# Minibinder design against ribosomal silencing factor RsfS

The target is ribosomal silencing factor RsfS from Eubacteriales.

Target sequence: MKKDLLRIVQKVVHCIDDKSGTNIVALDLGGVTSICDYFVIASASSSRQVKAIVDELEDRLLLEDIKLIHKEGYDSARWVLLDYGDIIIHIFHNEDRMFYNLEGIWKDANKVSIDINNQLE

Starting binder sequence: MKSAAIQVLIAIEKVINGKAGGKLAFYHLSAGLMILLKEEGLDEEYEVYRKKFENFDENYEELKEFARKLVEKYVYN

The two are predicted to dock like this:
Amino acid sequence: MKKDLLRIVQKVVHCIDDKSGTNIVALDLGGVTSICDYFVIASASSSRQVKAIVDELEDRLLLEDIKLIHKEGYDSARWVLLDYGDIIIHIFHNEDRMFYNLEGIWKDANKVSIDINNQLE
Amino acid sequence: MKSAAIQVLIAIEKVINGKAGGKLAFYHLSAGLMILLKEEGLDEEYEVYRKKFENFDENYEELKEFARKLVEKYVYN
């Protein structure tokens, strides 16, 4: 169960990286709150890139029969949230990423080790 | 109140005013705020917020109103 969620988190991370998303972080919230198990947080440099990342995420996860529960913020593409239940994905425009500071809010969450083939930052 | 809770309140204000995100963004920021309220020892504010948050969909408008009161008190006061 938890192992399957981590596999999905890694798939999400790889998808974002493939679409040139940056500052990709995965947080394990299981010990901090009961609202979900993982956040995946990433940035993009333009609204177009935000939408491209979100569209690719939905497509790839649908192919795995992983159903989206709720999506919001897509039209403005400043902060898009994809609710997959136990995993919440946050795609930010660069400017909004720093303002909302989700990592700071969830500072007690453990970072998940992620394997990013093409991102060295 | 310390900078982390104030920053979250400012973020909540932007979201409930339609500047970014939406209902789900407010839900997750609210979860974070409750942790910070408890850490700050603001027990009355925490309990009021928590009770409304337990039935988030039903209390959505009331919770936004209470969040606005917290912003007024701690961000702008």

All structures and binding effects described here are predicted by computation, not measured in a laboratory.

## Helix 1 and the following loop

The first design replaces Q with L at position 7, in binder helix 1, where the glutamine hydrogen-bonds to the backbone of target F99. It ranks worse, so the starting binder remains the working design. No reliable pose emerges, but leucine may be too hydrophobic for this spot.

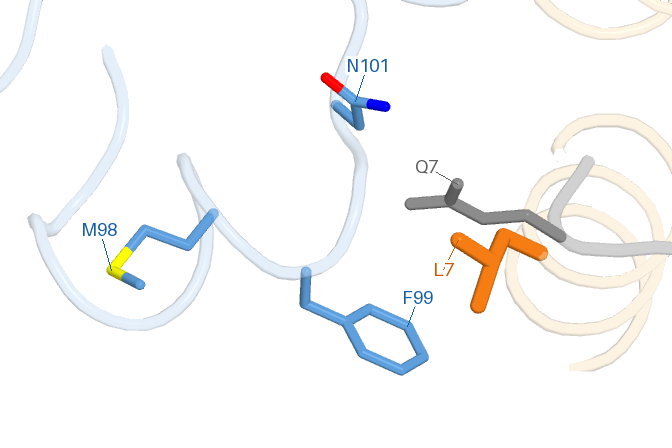
Q to L at position 7, with the old side chain gray, the new one orange, and target M98, F99 and N101 blue. Only one of the repeated predictions is pictured each time, with dashes for its possible hydrogen bonds; the text follows the consensus of the predictions, so the two can differ.

A to I at position 20 enlarges a loop residue that only grazes target Y100. Computed binding is about level, and alanine stays. The isoleucine reaches target R78, W79 and Y100, while binder A25 loses its contact with target L81, so gain and loss may cancel.

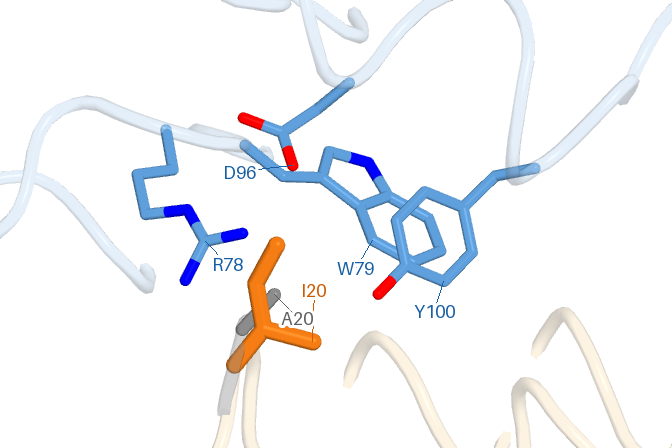
A to I at position 20, beside target R78, W79, D96 and Y100.

## The binding face of helices 1 and 2

L to K at position 24 alters a helix 2 residue that lies against target H70, E72, L81 and D83 and hydrogen-bonds to E72 through its backbone. The modelled interaction gets far weaker, and leucine is kept. The complex cannot be placed with confidence. Nearby acidic residues might seem to suit lysine, but its compact charge may be costly to bury beside target L81.

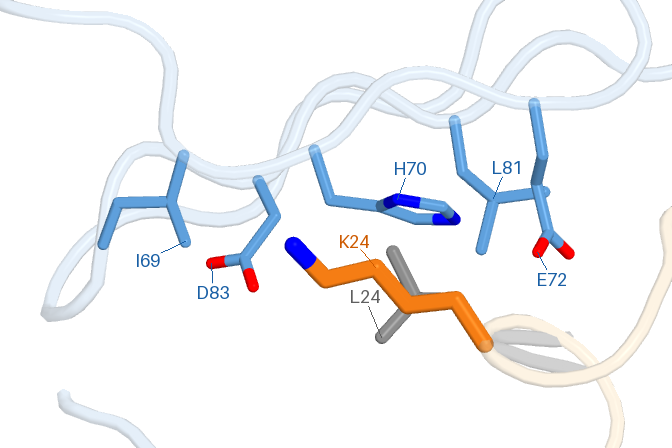
L to K at position 24, laid onto the earlier pose among target I69, H70, E72, L81 and D83.

In helix 1, A to E at position 11 changes a small residue resting on target Y100. This design underperforms badly in silico and is dropped. Its pose is uncertain, though a space that suits a methyl group against an aromatic ring probably has neither the room nor the water that a carboxylate needs.

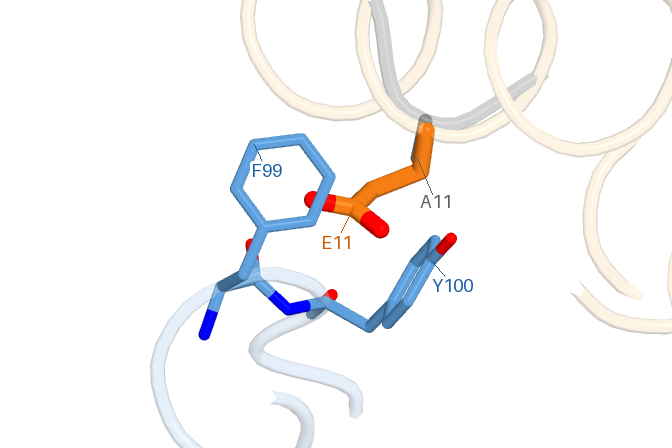
A to E at position 11, laid onto the earlier pose beside target F99 and Y100.

L to D at position 29 replaces a helix 2 leucine that contacts target W79. Computed binding goes down sharply, so leucine remains. There is no dependable structure to inspect. Aspartate is shorter and charged, and likely gives up hydrophobic packing on the tryptophan while paying to shed its water.

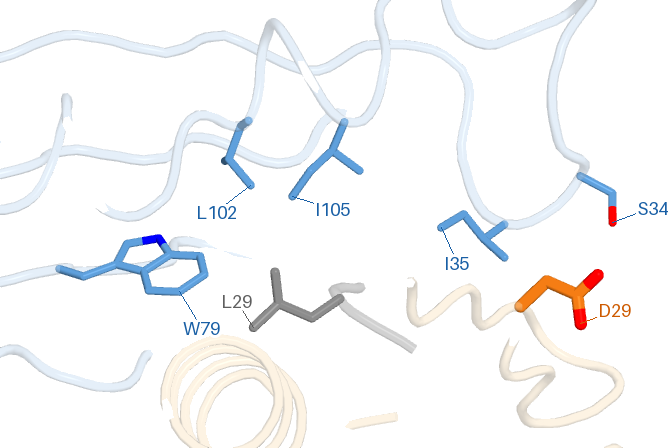
L to D at position 29, laid onto the earlier pose near target I35, W79, L102 and I105.

Y to I at position 27 removes an aromatic ring that leans on target I35. The result is a poorer predicted binder, and tyrosine is retained. Isoleucine makes no consistent target contact, binder A25 loses target L81, and binder H28 loses target F39. The longer tyrosine may be needed to reach the target and keep its helix 2 neighbours seated.

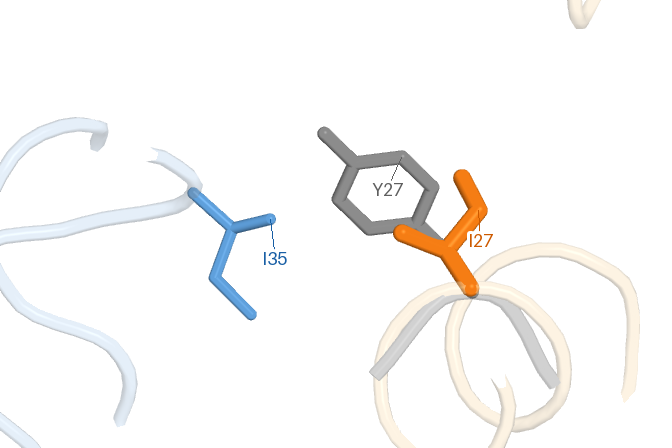
Y to I at position 27, beside target I35.

L to F at position 29 puts an aromatic ring in place of the leucine against target W79. The design ranks worse and is set aside, with no trustworthy pose. Phenylalanine costs less than aspartate did, which suggests that the site favors hydrophobic residues but has trouble fitting a broad, rigid ring.

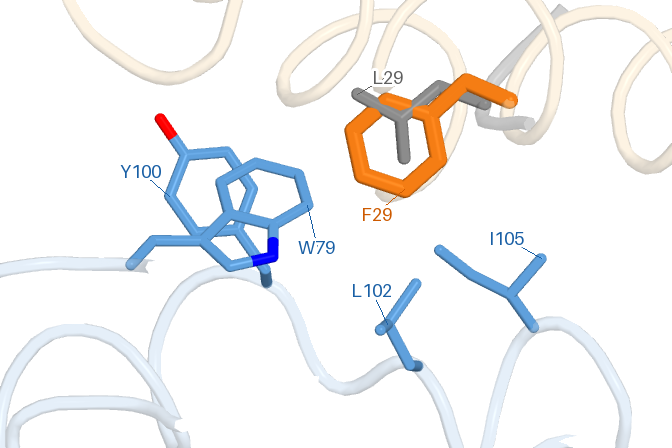
L to F at position 29, among target W79, Y100, L102 and I105.

L to R at position 24 returns to the leucine that touches target H70, E72, L81 and D83. The ranking hardly moves, and the working design keeps leucine. Arginine preserves the backbone hydrogen bond and the packing on target H70, E72 and L81, although binder A25 loses target L81 and binder A31 loses target I35. Positive charge alone therefore cannot explain the lysine result. Arginine's flat group, with its spread-out charge, may lie more comfortably on this surface.

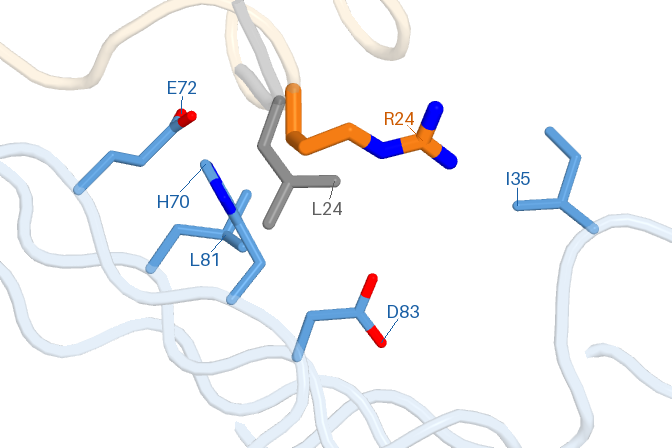
L to R at position 24, with target I35, H70, E72, L81 and D83.

In the connecting loop, A to V at position 20 again changes the alanine that brushes target Y100. The modelled interaction is essentially unchanged, and the replacement is not adopted. Valine rests on Y100, but binder L24 loses target H70 and D83. As with isoleucine, added packing here seems to be offset elsewhere.

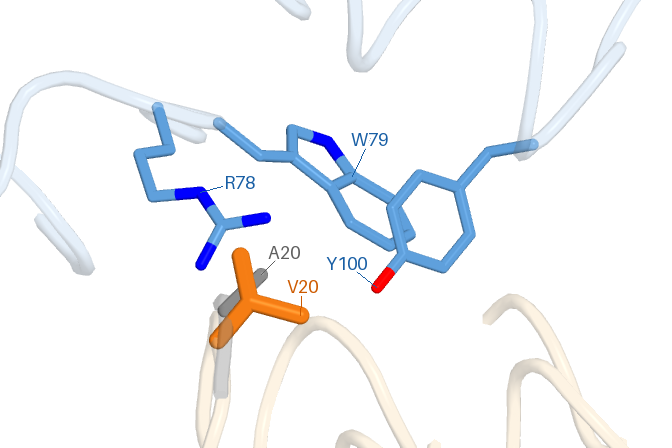
A to V at position 20, near target R78, W79 and Y100.

G to P at position 32 changes a helix 2 glycine in faint contact with target I105 and W106. The design ranks far worse, and glycine stays. No pose is well supported. Proline lacks the backbone NH that a helix uses for hydrogen bonding, so it probably distorts the helix that presents much of the interface.

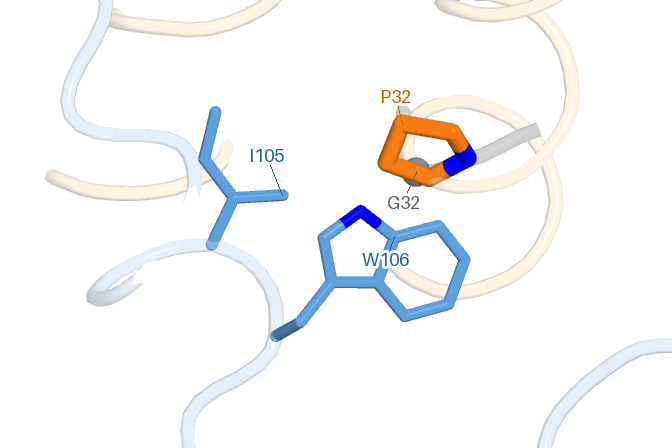
G to P at position 32, beside target I105 and W106.

Next door, A to L at position 31 enlarges a residue that sits against target I35 and W106. This gives a much poorer predicted binder, which is discarded. The binding geometry is unresolved, but leucine plausibly overfills the space and holds helix 2 away from the target.

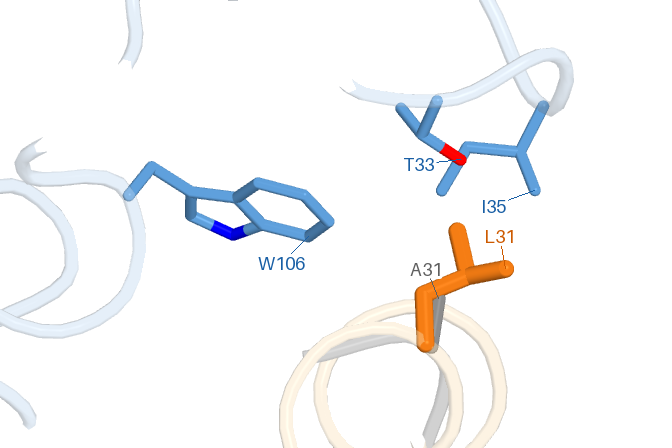
A to L at position 31, laid onto the earlier pose with target T33, I35 and W106.

## Helix 1 against target F99

K to L at position 14 replaces a lysine that lies along target F99. Computed binding goes down, and lysine is kept. The new contacts cannot be assigned reliably. Lysine can lay its flexible carbon chain on a ring while leaving its charge in water, an arrangement that the shorter, branched leucine may fail to match.

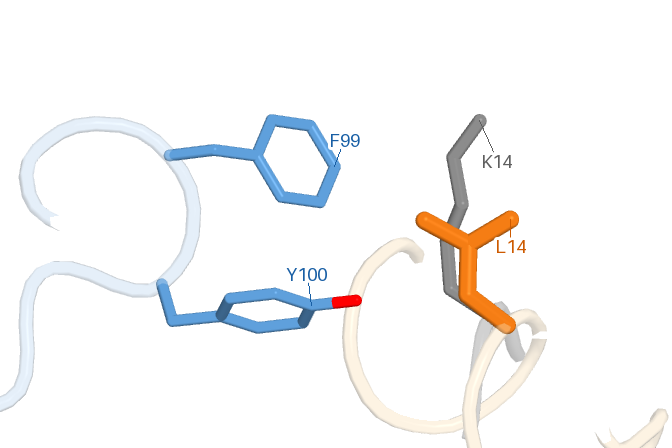
K to L at position 14, beside target F99 and Y100.

Q to S at position 7 shortens the residue that hydrogen-bonds to the backbone of target F99. The design ranks about the same, so glutamine remains. Serine has no lasting target contact, which implies that the hydrogen bond is dispensable. The earlier penalty for leucine more likely reflects its hydrophobicity or shape than the missing bond.

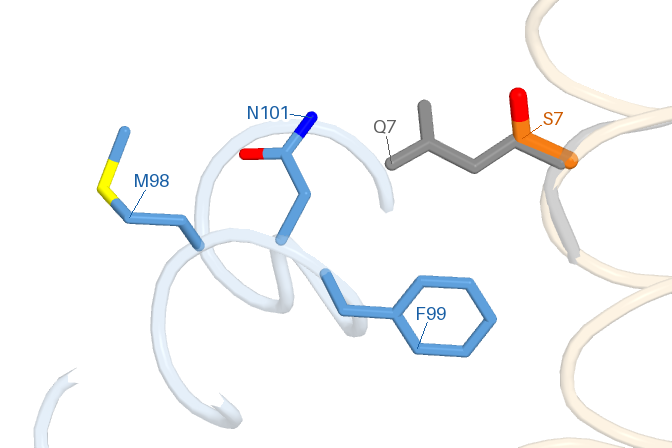
Q to S at position 7, near target M98, F99 and N101.

## The middle of helix 2

H to Q at position 28 changes a histidine packed against target I35, F39 and I88. It outperforms the starting binder in silico and becomes the working design. Of those contacts, glutamine keeps only F39. Binder Q7 and A11 now pack against target F99, and binder G21 forms a backbone-to-backbone hydrogen bond with target W79. In exchange, binder V8, L24 and A31 lose packing on target I105, E72 and I35, respectively. A flexible amide may let the binder settle better than a rigid ring does.

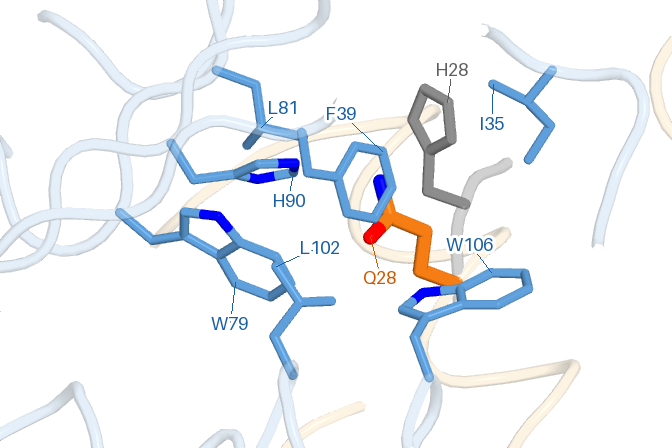
H to Q at position 28, surrounded by target I35, F39, W79, H90, L102 and W106.

L to M at position 29 replaces a leucine that now touches both W79 and Y100 of the target. Computed binding holds about steady, and leucine is carried forward. Methionine keeps both contacts and extends to target I105. Taken with the aspartate and phenylalanine results, this points to a site suited to nonaromatic hydrophobic chains, with little reward for extra reach.

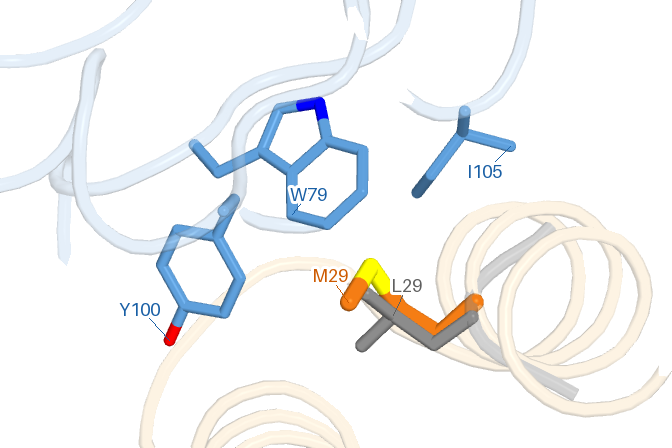
L to M at position 29, with target W79, Y100 and I105.

## Helix 3 and the interface rim

V to K at position 48 alters a helix 3 residue that has no stable contact with the target. The modelled interaction gets stronger, and K48 joins Q28 in the working design. Lysine makes no stable contact either. Elsewhere, binder V8, L24 and Q28 gain packing on target I105, E72 and H90, respectively, while binder Q7, I10 and A11 lose packing on target F99. These shifts do not clearly explain the gain, which is presumably indirect.

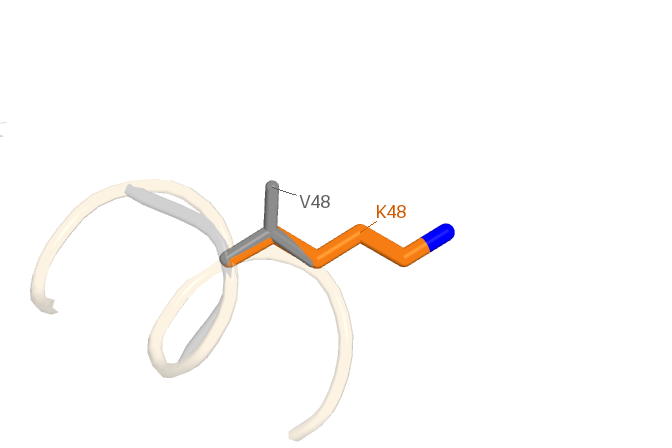
V to K at position 48, with the old binder laid onto the new pose and no target residue near enough to draw.

V to K at position 8 puts a charged side chain where a helix 1 valine meets target I105. The design ranks far better and becomes the working design. Lysine itself only skims target Y100, N101 and I105, but binder I10 and A11 now rest on target F99, and binder V15 on target Y100. Binder Q7 loses its hydrogen bond, and binder L24 loses packing on target H70 and E72. Lysine may suit a partly exposed rim position and let helix 1 settle onto the aromatic pair.

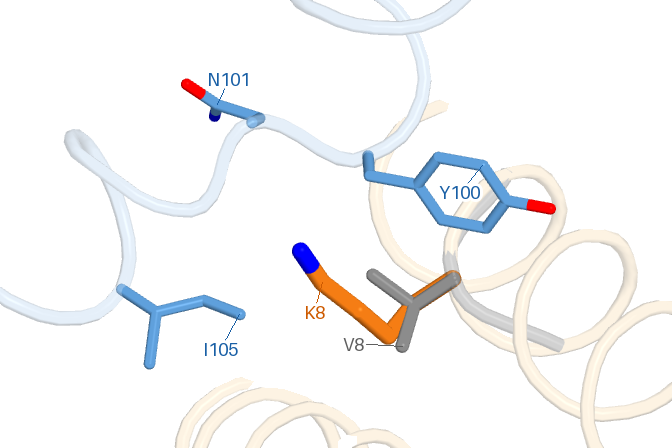
V to K at position 8, with the old binder laid onto the new pose near target Y100, N101 and I105.

## Helix 2 against target W106

Q to H at position 28 restores the starting residue, at a point where glutamine contacts target I35, L102 and W106 and hydrogen-bonds to W106. Computed binding goes down steeply, so glutamine stays. Histidine packs against target F39, W79, H90, L102 and W106 and hydrogen-bonds to H90 instead. Binder K8, L24 and Y27 also gain contacts, but binder I10 and K14 leave target F99, and binder V15 leaves target Y100. The ring seems to be accommodated at the expense of helix 1 packing.

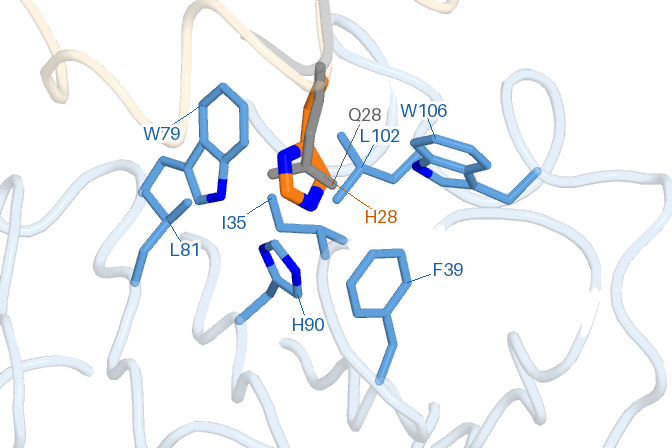
Q to H at position 28, among target I35, F39, W79, H90, L102 and W106.

Q to M at position 28 swaps the same glutamine, with its hydrogen bond to target W106, for a flexible nonpolar chain. It underperforms in silico and is not kept. Methionine touches target F39, W79, I88, H90 and W106, with a backbone hydrogen bond to W106. Despite some new contacts nearby, binder I10 and V15 again lose target F99 and Y100, and binder K19 loses its backbone hydrogen bond to target S76. Flexibility alone appears insufficient, and glutamine's amide may help set the binder's orientation.

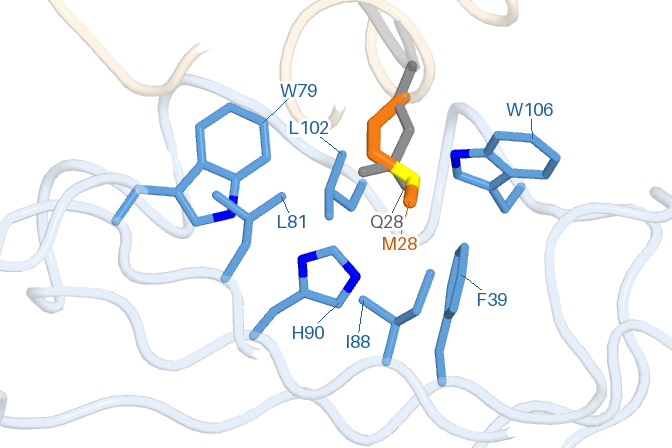
Q to M at position 28, with target F39, W79, I88, H90, L102 and W106.

## The whole interface

The best design combines H to Q at position 28, V to K at position 48 and V to K at position 8. It ranks far better than the starting binder, and its interface is predicted with confidence.

Final binder sequence: MKSAAIQKLIAIEKVINGKAGGKLAFYQLSAGLMILLKEEGLDEEYEKYRKKFENFDENYEELKEFARKLVEKYVYN

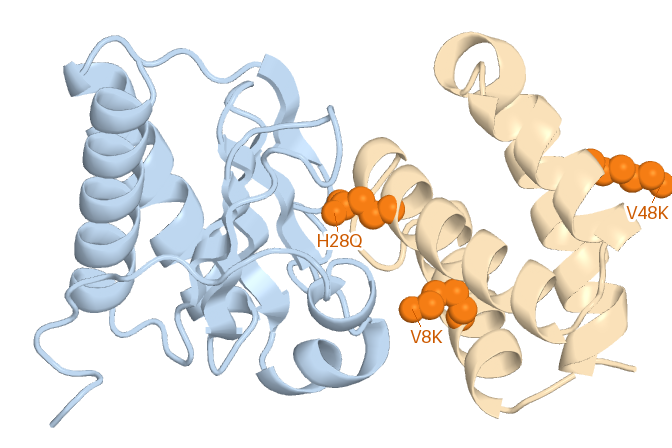
The final complex, with the target pale blue, the binder pale orange, and side chains that differ from the start as orange spheres.

The predictions favor a binder that covers the target's aromatic residues W79, F99 and Y100. Binder I10, A11, K14 and V15 do this from helix 1, helped by A20 in the loop and A25 and L29 in helix 2. Position 11 does best small and uncharged, position 14 with lysine's long chain, and position 29 with leucine or methionine. The binder backbone from G22 to A25 hydrogen-bonds to target E72, and binder G21 pairs with the backbone of target G73 and W79.

Along helix 2, the favored residues are leucine at position 24 against target L81 and I88 (arginine is tolerated), tyrosine at 27 against target I35, and glutamine at 28, hydrogen-bonded to target W106. Lysine is preferred over valine at binder positions 8 and 48, despite little or no direct contact.

The predictions disfavor acidic residues at binder positions 11 and 29, lysine at 24, added bulk at 31 and proline at 32. They also argue against leucine at 7 or 14, isoleucine at 27, histidine or methionine at 28, and phenylalanine at 29. Extra contacts from one side chain are no guarantee of better predicted binding, so each replacement is best judged by how the whole interface sits.